Nanobody design against a Dermacoccus ImmA/IrrE family metallo-endopeptidase

The target is an ImmA/IrrE family metallo-endopeptidase from Dermacoccus, or possibly one domain of it: MTVADLVLLAESMGVFVRWAPAASMDELAVYQHATRTIWLRDGRADMPTRCSLAHELGHAHYRHEPHGDYRAQERSADEWAARLLISEDEYRSAERLVGHEVGALARELDVTHRLVIAWRRCHKAA

The starting nanobody, numbered sequentially along its chain, is: QVQLVESGGGLVQAGGSLRLSCAASGFTYPIVKVAWYRQAPGKEREWVAAIIPQIGRTKYADSVKGRFTISRDNAKNTVYLQMNSLKPEDTAVYYCYVFSSGDYWGQGTQVTVSA

Predicted complex (target, then binder):
């Protein structure tokens, strides 16, 4: 999945994607439910942008609101992003190539450590 | 209530074709990803193919690339697996998987490829 693919997915979900100057926000990304808008901090590399956008799309998918349970919402958004960005084929191929260490897998899969951990949690649960 | 209805399995000779269907209903959250998995007796479940139905993005396991095609009919909320050039090694129970608000699995359909 590319950033362009994720923007197309956002559009199909009725979600606007906008870019903010780096000076105007501290976060890499934020989802505003009231406007169904994802703001992305400009000037970041492809991997952090792609992972942050997928995470915020998780909030949009579940229609998370600011007053909800923050920890549960963040976990669900990470799991959603991990399932979206990491196919089982990609994960199994990466394991065969670089082993089971999270940092090595994150580098091979070109995602954050958090998303590798979230992927494992989703695929270990009964 | 959520339902996944798989169909299209059966017995076929090597080199033949089958088309599997997965019809989805009762989802309250959008369907994000649909995949096919398979499991042969005594083996671990194996991922086969996936599609993101809303944008048409597909991926395939190396073992089936070029022989299998995953596709969608969004009007019918149905995903298909066209399996061509079947081999005895493709013999397995095939499961539909849907990612939406969580993980949803079909009951499976048997595919048997005879030499």
């Amino acid at each position: 999945m590319t950033v362009a693919d994720l923007v197309l997915l956002a559009e199909s979900m009725g979600v606007f994607v906008r870019w903010a100057p780096a000076a105007s926000m501290d976060e890499l990304a934020v989802y505003q439910h009231a406007t169904r808008t994802i703001w992305l901090r400009d000037g970041r590399a492809d991997m952090p942008t792609r992972c942050s956008l997928a995470h915020e799309l998780g909030h949009a998918h579940y229609r998370h609101e600011p007053h909800g349970d923050y920890r549960a919402q963040e976990r669900s958004a990470d799991e959603w992003a991990a399932r979206l960005l990491i196919s089982e084929d990609e994960y199994r191929s990466a394991e065969r190539l670089v082993g089971h260490e999270v940092g090595a897998l994150a580098r091979e899969l070109d995602v954050t450590h958090r998303l590798v951990i979230a992927w494992r949690r989703c695929h270990k649960a009964a | 209530q959520v339902q996944l209805v798989e169909s299209g399995g059966g017995l076929v000779q090597a080199g033949g074709s089958l088309r599997l269907s997965c019809a989805a209903s009762g989802f309250t959250y959008p369907i994000v990803k649909v995949a096919w998995y398979r499991q042969a007796p005594g083996k671990e479940r194996e991922w086969v193919a996936a599609i993101i139905p809303q944008i048409g993005r597909t991926k395939y396991a190396d073992s089936v690339k070029g022989r299998f095609t995953i596709s969608r009919d969004n009007a019918k909320n149905t995903v298909y697996l066209q399996m061509n050039s079947l081999k005895p090694e493709d013999t397995a129970v095939y499961y539909c998987y849907v990612f939406s608000s969580g993980d949803y699995w079909g009951q499976g359909t048997q595919v048997t490829v005879s030499a």

All structures and binding outcomes here are computed predictions, and none comes from an experiment.

The first mutant, F99→L + D103→W, scores far below the starting design, which remains the parent. Both swaps are in CDR3, where F99 rests against the target's helical W80 and R83 and D103 forms a salt bridge with R83. The mutant has no reliable predicted pose. It gives up an aromatic ring and a complementary charge together, so the cost of each cannot be separated.

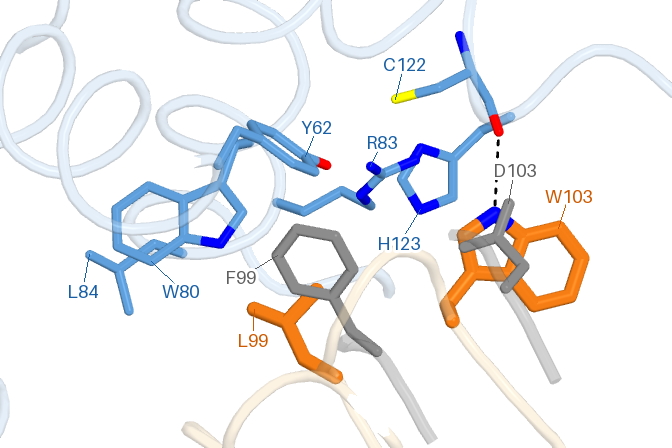
F99→L + D103→W near target W80, R83 and L84, with old side chains in gray, new ones in orange and target residues in blue. Only one of the repeated predictions is pictured each time, with dashes for its possible hydrogen bonds; the text counts only contacts that most of the models share.

I52→P, in CDR2, is predicted to impair binding severely. The parent's isoleucine packs against M1 at the target's N-terminus, whereas the proline mutant cannot be placed with confidence. Proline offers less nonpolar reach and constrains the backbone, so it may disturb both the contact and the shape of the loop.

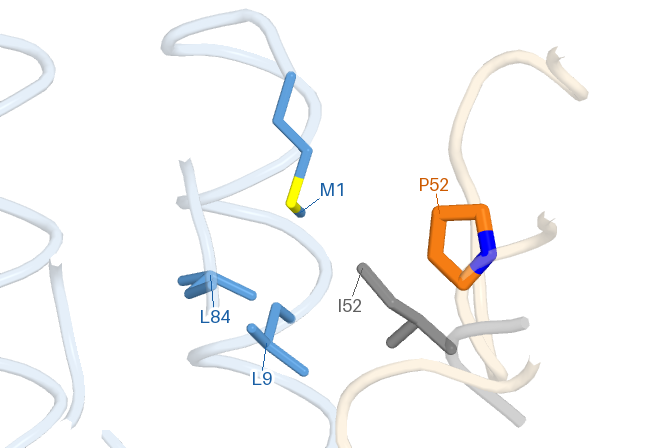
I52→P with target M1, L9 and L84.

K33→D + K59→Q is computed to be highly unfavorable and yields no dependable pose. In the parent, K33 of CDR1 donates a hydrogen bond to the backbone of target R83, and K59 of CDR2 lies against target E90 and forms a salt bridge with it. Aspartate cannot donate that bond, and glutamine has no charge. Moving toward negative charge near the target's acidic E88, D89 and E90 is a plausible problem, though neither swap is tested alone.

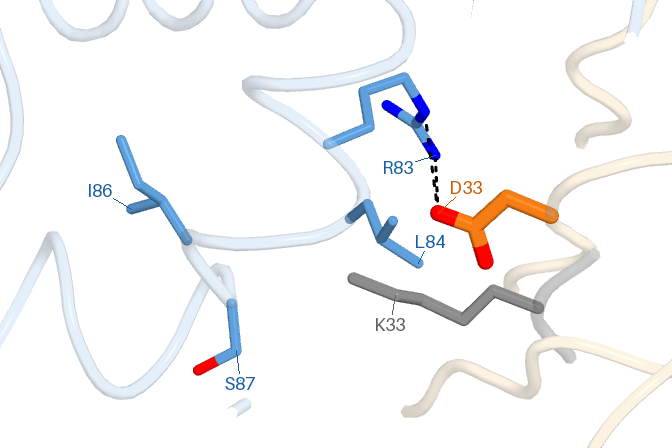
K33→D with target R83, L84, I86 and S87.

P30→E + Q54→L scores above the parent and takes its place. In CDR2, Q54 packs against and hydrogen-bonds to target S12; L54 keeps the packing and extends it to L9, a sensible match for a nonpolar stretch of helix. In CDR1, P30 rests on target H61, which E30 only grazes. The binder's F99 also gains contact with target L84. The leucine offers the more visible explanation, but the gain belongs to the pair, and both swaps carry forward.

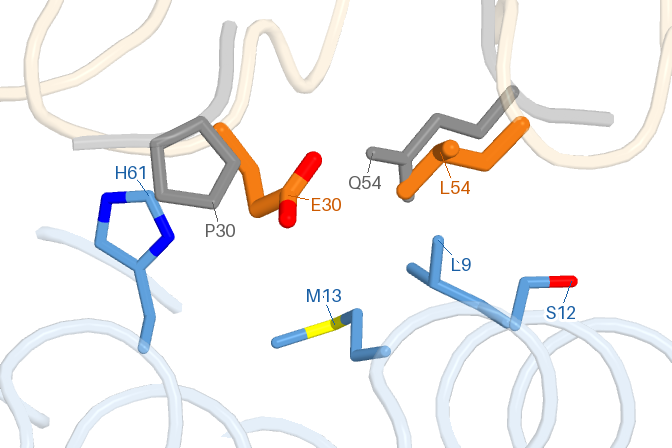
P30→E + Q54→L with target L9, S12, M13 and H61.

Y29→I + R57→K is predicted to be very harmful. The parent's Y29, in CDR1, packs against target H61 and Y62, while R57, in CDR2, forms a salt bridge with target D5. No credible pose emerges for the mutant. Lysine preserves the charge at 57, making the short, branched isoleucine the more drastic chemical change, but this pairing does not establish which swap does the damage.

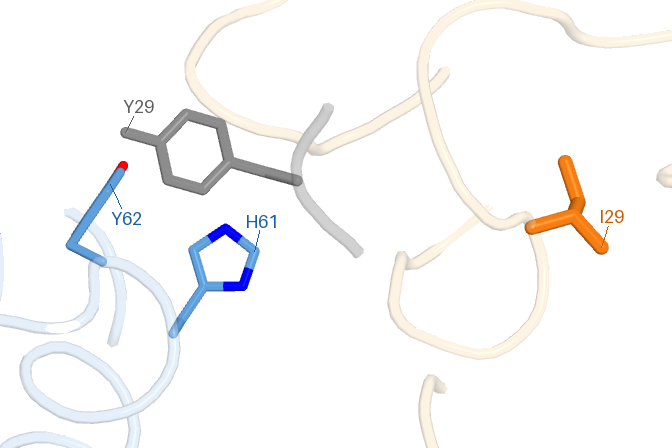
Y29→I, laid onto the parent's pose, with target H61 and Y62.

F99→D on its own falls far below the parent in score. The CDR3 phenylalanine covers target W80, R83 and L84, and with aspartate the model no longer settles on a pose. An acid might seem a good partner for R83, but this site appears to need a broad nonpolar face against the tryptophan, the leucine and the arginine's hydrocarbon stem.

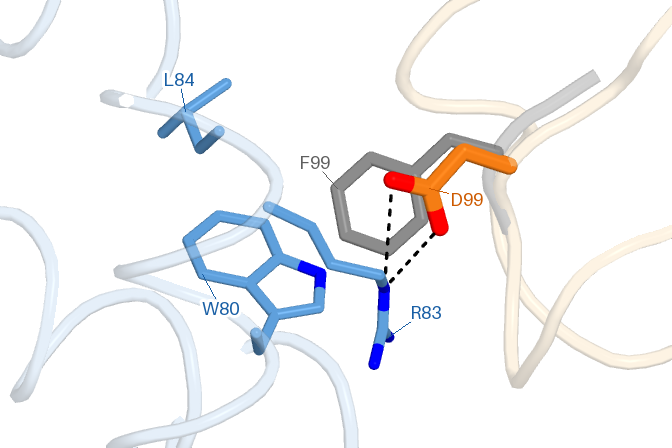
F99→D with target W80, R83 and L84.

Y29→K is predicted to improve binding, and this mutant becomes the parent. Lysine packs against target H61 and Y62 as tyrosine does, presumably through its long methylene chain, so a ring is not required at this CDR1 position. Elsewhere, the binder's S101 gains backbone and side-chain hydrogen bonding to H61, while a salt bridge between framework R45 and target E88 is lost. The benefit may come from a small resettling of the loops around H61.

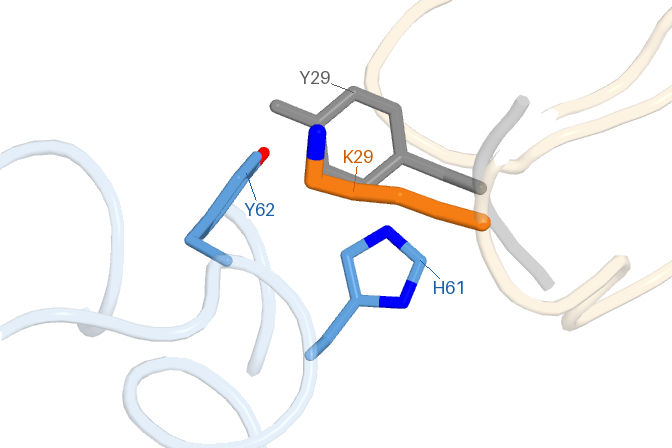
Y29→K with target H61 and Y62.

With L54→F + G102→R, the computed outcome is strongly unfavorable and the pose is uncertain. The parent's L54 fits against target L9 and S12, with a backbone hydrogen bond to S12, while G102 in CDR3 has no stable contact with the target. Phenylalanine could crowd the helix, or arginine could remove flexibility that the loop needs. The two possibilities remain unresolved.

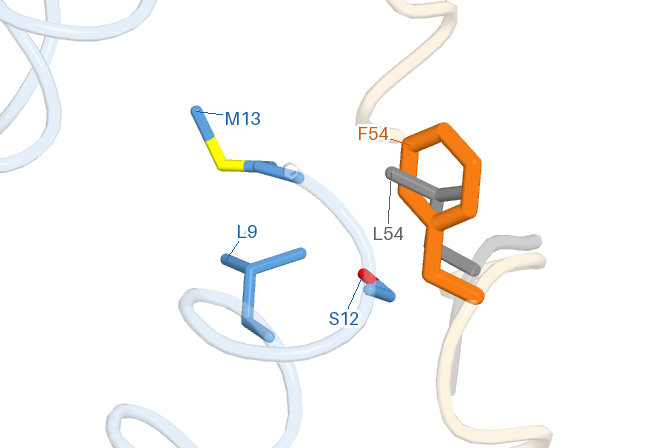
L54→F with target L9, S12 and M13.

K59→H + F99→L also scores far below the parent, with no trustworthy pose. Histidine is shorter than lysine and mostly neutral, a poor substitute in the salt bridge to target E90. Leucine stays nonpolar but lacks the flat face that F99 presents to target W80 and R83. Both mutants containing L99 fare badly, although each carries a second swap that could be responsible.

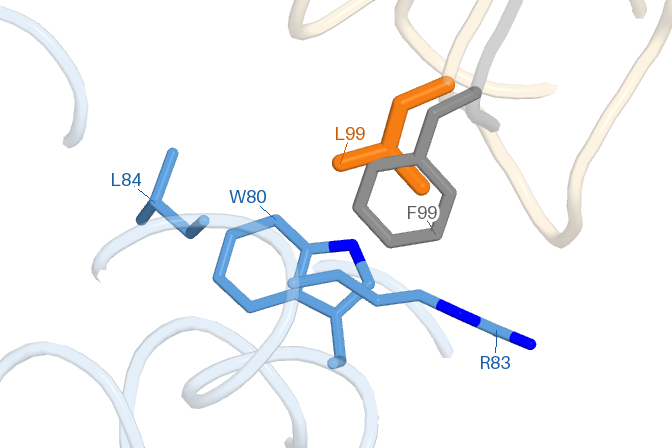
F99→L with target W80, R83 and L84.

R57→T is predicted to be harmless but no help, and the parent keeps its arginine. The salt bridge from CDR2 to target D5 disappears, and threonine makes no lasting contact in its place. That bridge seems dispensable, perhaps because water competes well for both charges. This also points toward Y29→I as the likelier cause of the earlier Y29→I + R57→K result, without proving it.

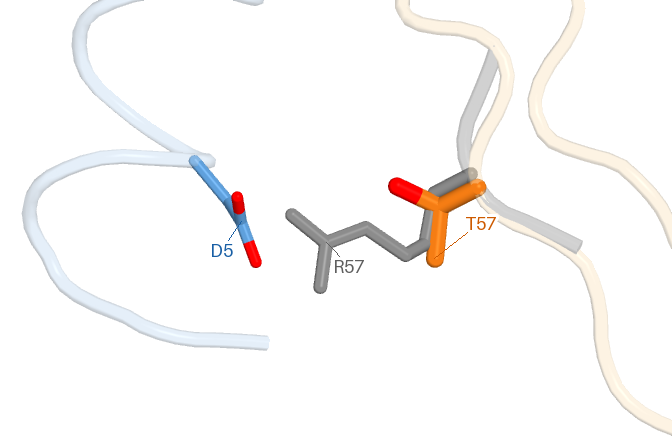
R57→T with target D5.

For F99→G, the prediction is a large loss of binding. Glycine removes the whole side chain that lies against target W80 and R83, and the mutant cannot be positioned reliably. Since no charge is introduced, the result suggests that losing the ring's packing is damaging in itself, possibly compounded by a looser CDR3.

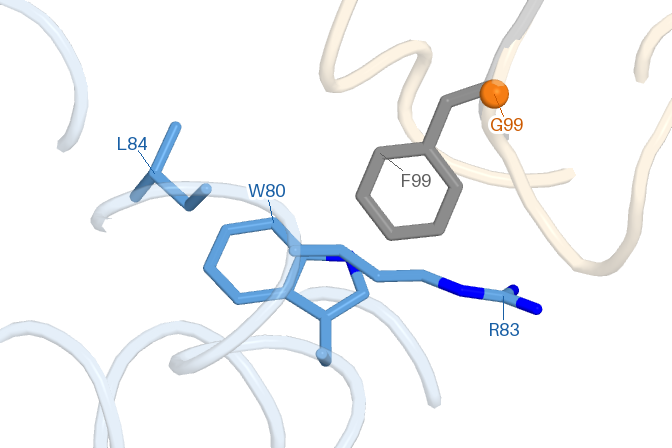
F99→G, laid onto the parent's pose, with target W80, R83 and L84.

I55→F is computed to be very unfavorable. In the parent, this CDR2 isoleucine nestles against D5, L8 and L9 on the target's first helix; with phenylalanine there is no convincing pose. Both side chains are hydrophobic, so shape is the likely issue. A larger, rigid ring may not fit where the compact branched chain does.

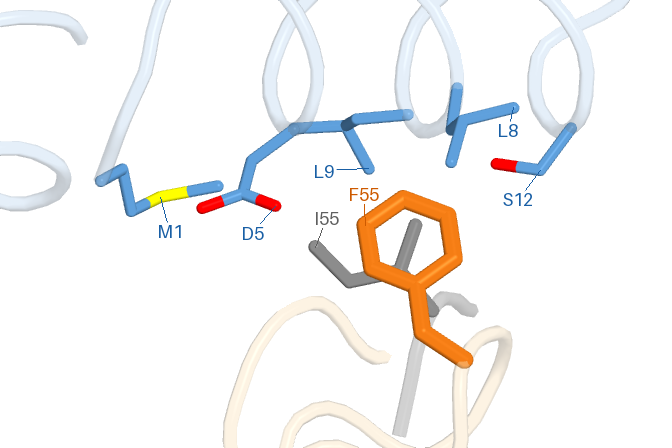
I55→F with target M1, D5, L8, L9 and S12.

I52→L + L54→E scores far below the parent, though it retains a modelled pose. L52 still packs against target M1. E54 keeps contact with target S12 but loses the L9 packing and the backbone hydrogen bond to S12. The binder's K33 also loses its bond to the R83 backbone. New contacts, from binder R45 to E88, S100 to W80 and D103 to R83, evidently do not compensate. A charge beside the nonpolar L9 is the more obvious liability, but the altered branching at 52 may contribute.

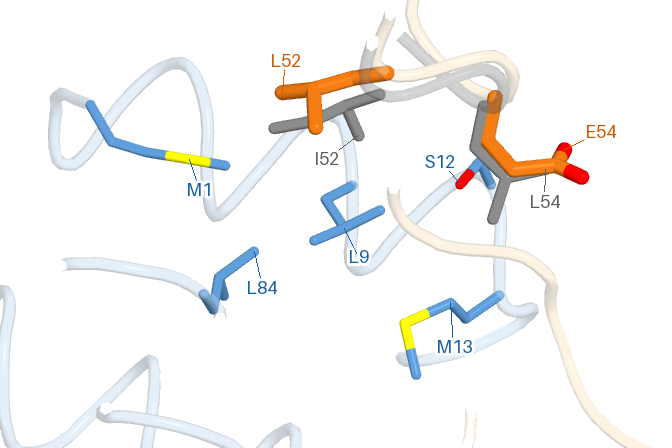
I52→L + L54→E with target M1, L9, S12, M13 and L84.

D103→P is predicted to impair binding greatly and leaves the pose undetermined. Proline cannot replace the aspartate's salt bridge with target R83, and it also restricts the backbone at the end of CDR3. Either effect could explain the result, so it argues for keeping aspartate without showing how much the charge alone is worth.

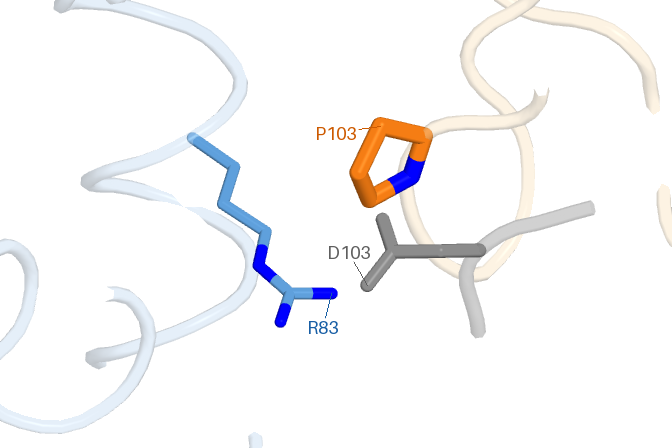
D103→P with target R83.

F99→W is predicted to be helpful, and the swap is carried into a new parent. The parent's phenylalanine at this stage contacts target W80 and R83, while the larger indole reaches L84 as well. Binder K59 gains a hydrogen bond to target S87, and Y97 gains one to R83. In exchange, K33 loses its bond to the R83 backbone, and S101 loses hydrogen bonds to H61 and Y62. Broader aromatic packing probably outweighs these losses, consistent with the poor results for aspartate and glycine here.

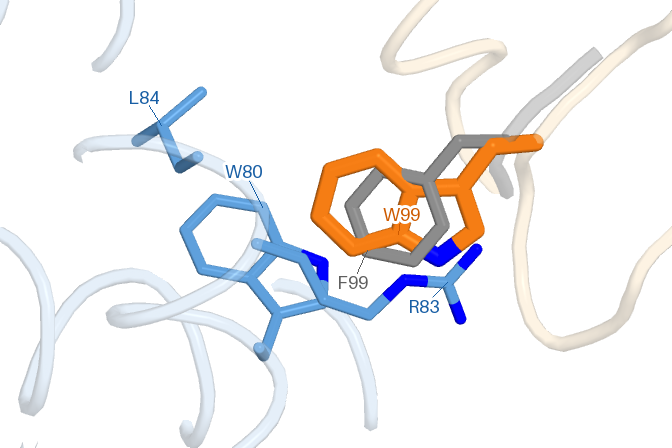
F99→W with target W80, R83 and L84.

K29→E is computed to be strongly unfavorable, so lysine stays. Where K29 packs against both H61 and Y62 of the target, glutamate merely brushes H61, and the hydrogen bond from binder K59 to target S87 is lost too. Tyrosine and lysine both span this site, which suggests that reach matters. Glutamate has less nonpolar length and also puts a negative charge next to the binder's own E30.

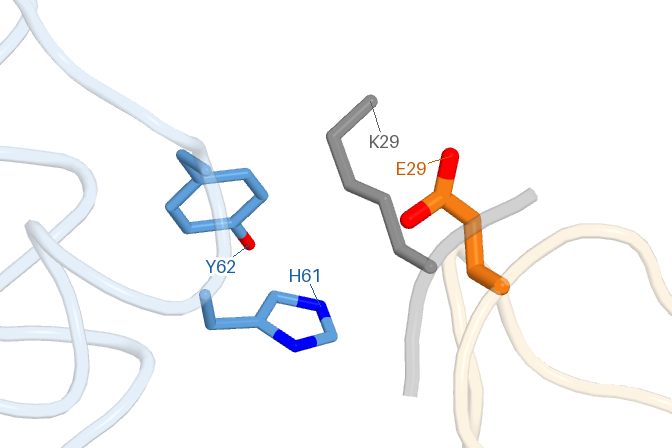
K29→E with target H61 and Y62.

The best design combines Y29→K + P30→E + Q54→L + F99→W and scores far above the start, with a confidently predicted interface. Its sequence is: QVQLVESGGGLVQAGGSLRLSCAASGFTKEIVKVAWYRQAPGKEREWVAAIIPLIGRTKYADSVKGRFTISRDNAKNTVYLQMNSLKPEDTAVYYCYVWSSGDYWGQGTQVTVSA

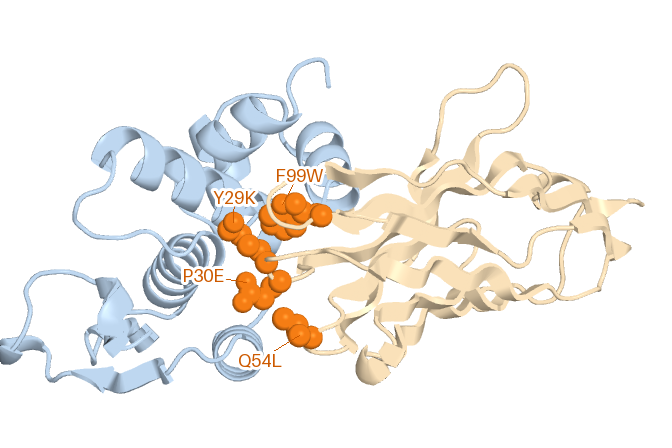
The final complex, with the target in pale blue, the binder in pale orange and the side chains changed by Y29→K + P30→E + Q54→L + F99→W as orange spheres.

The predictions favor a binder that puts a large aromatic side chain at 99, against the target's W80, R83 and L84. Tryptophan does best among those tried, and aspartate and glycine are to be avoided. Around it, binder V32 packs against W80, Y97 hydrogen-bonds to R83, and D103 supplies the counter-charge to R83. At the target's N-terminus and first helix, the preferred surface is aliphatic: I52 against M1, L54 against L9 and S12, and I55 against L8 and L9. Proline at 52 or 103 and phenylalanine at 55 are strongly disfavored. Phenylalanine and glutamate at 54 are suspect, though seen only in double mutants.

At target H61 and Y62, the models prefer a long side chain at binder position 29, with lysine ahead of tyrosine and glutamate far behind. In the final model, neighboring E30 forms salt bridges with target R36 and R63, hydrogen-bonds to H61 and packs against M13, so an acid looks well suited there, although its contribution is never isolated. Binder K59 meets target S87, D89 and E90, with framework W47 against D89; a positive charge at 59 appears worth keeping, on the evidence of double mutants only. Position 57 has some freedom, since threonine gives up the bridge to target D5 at no clear predicted cost.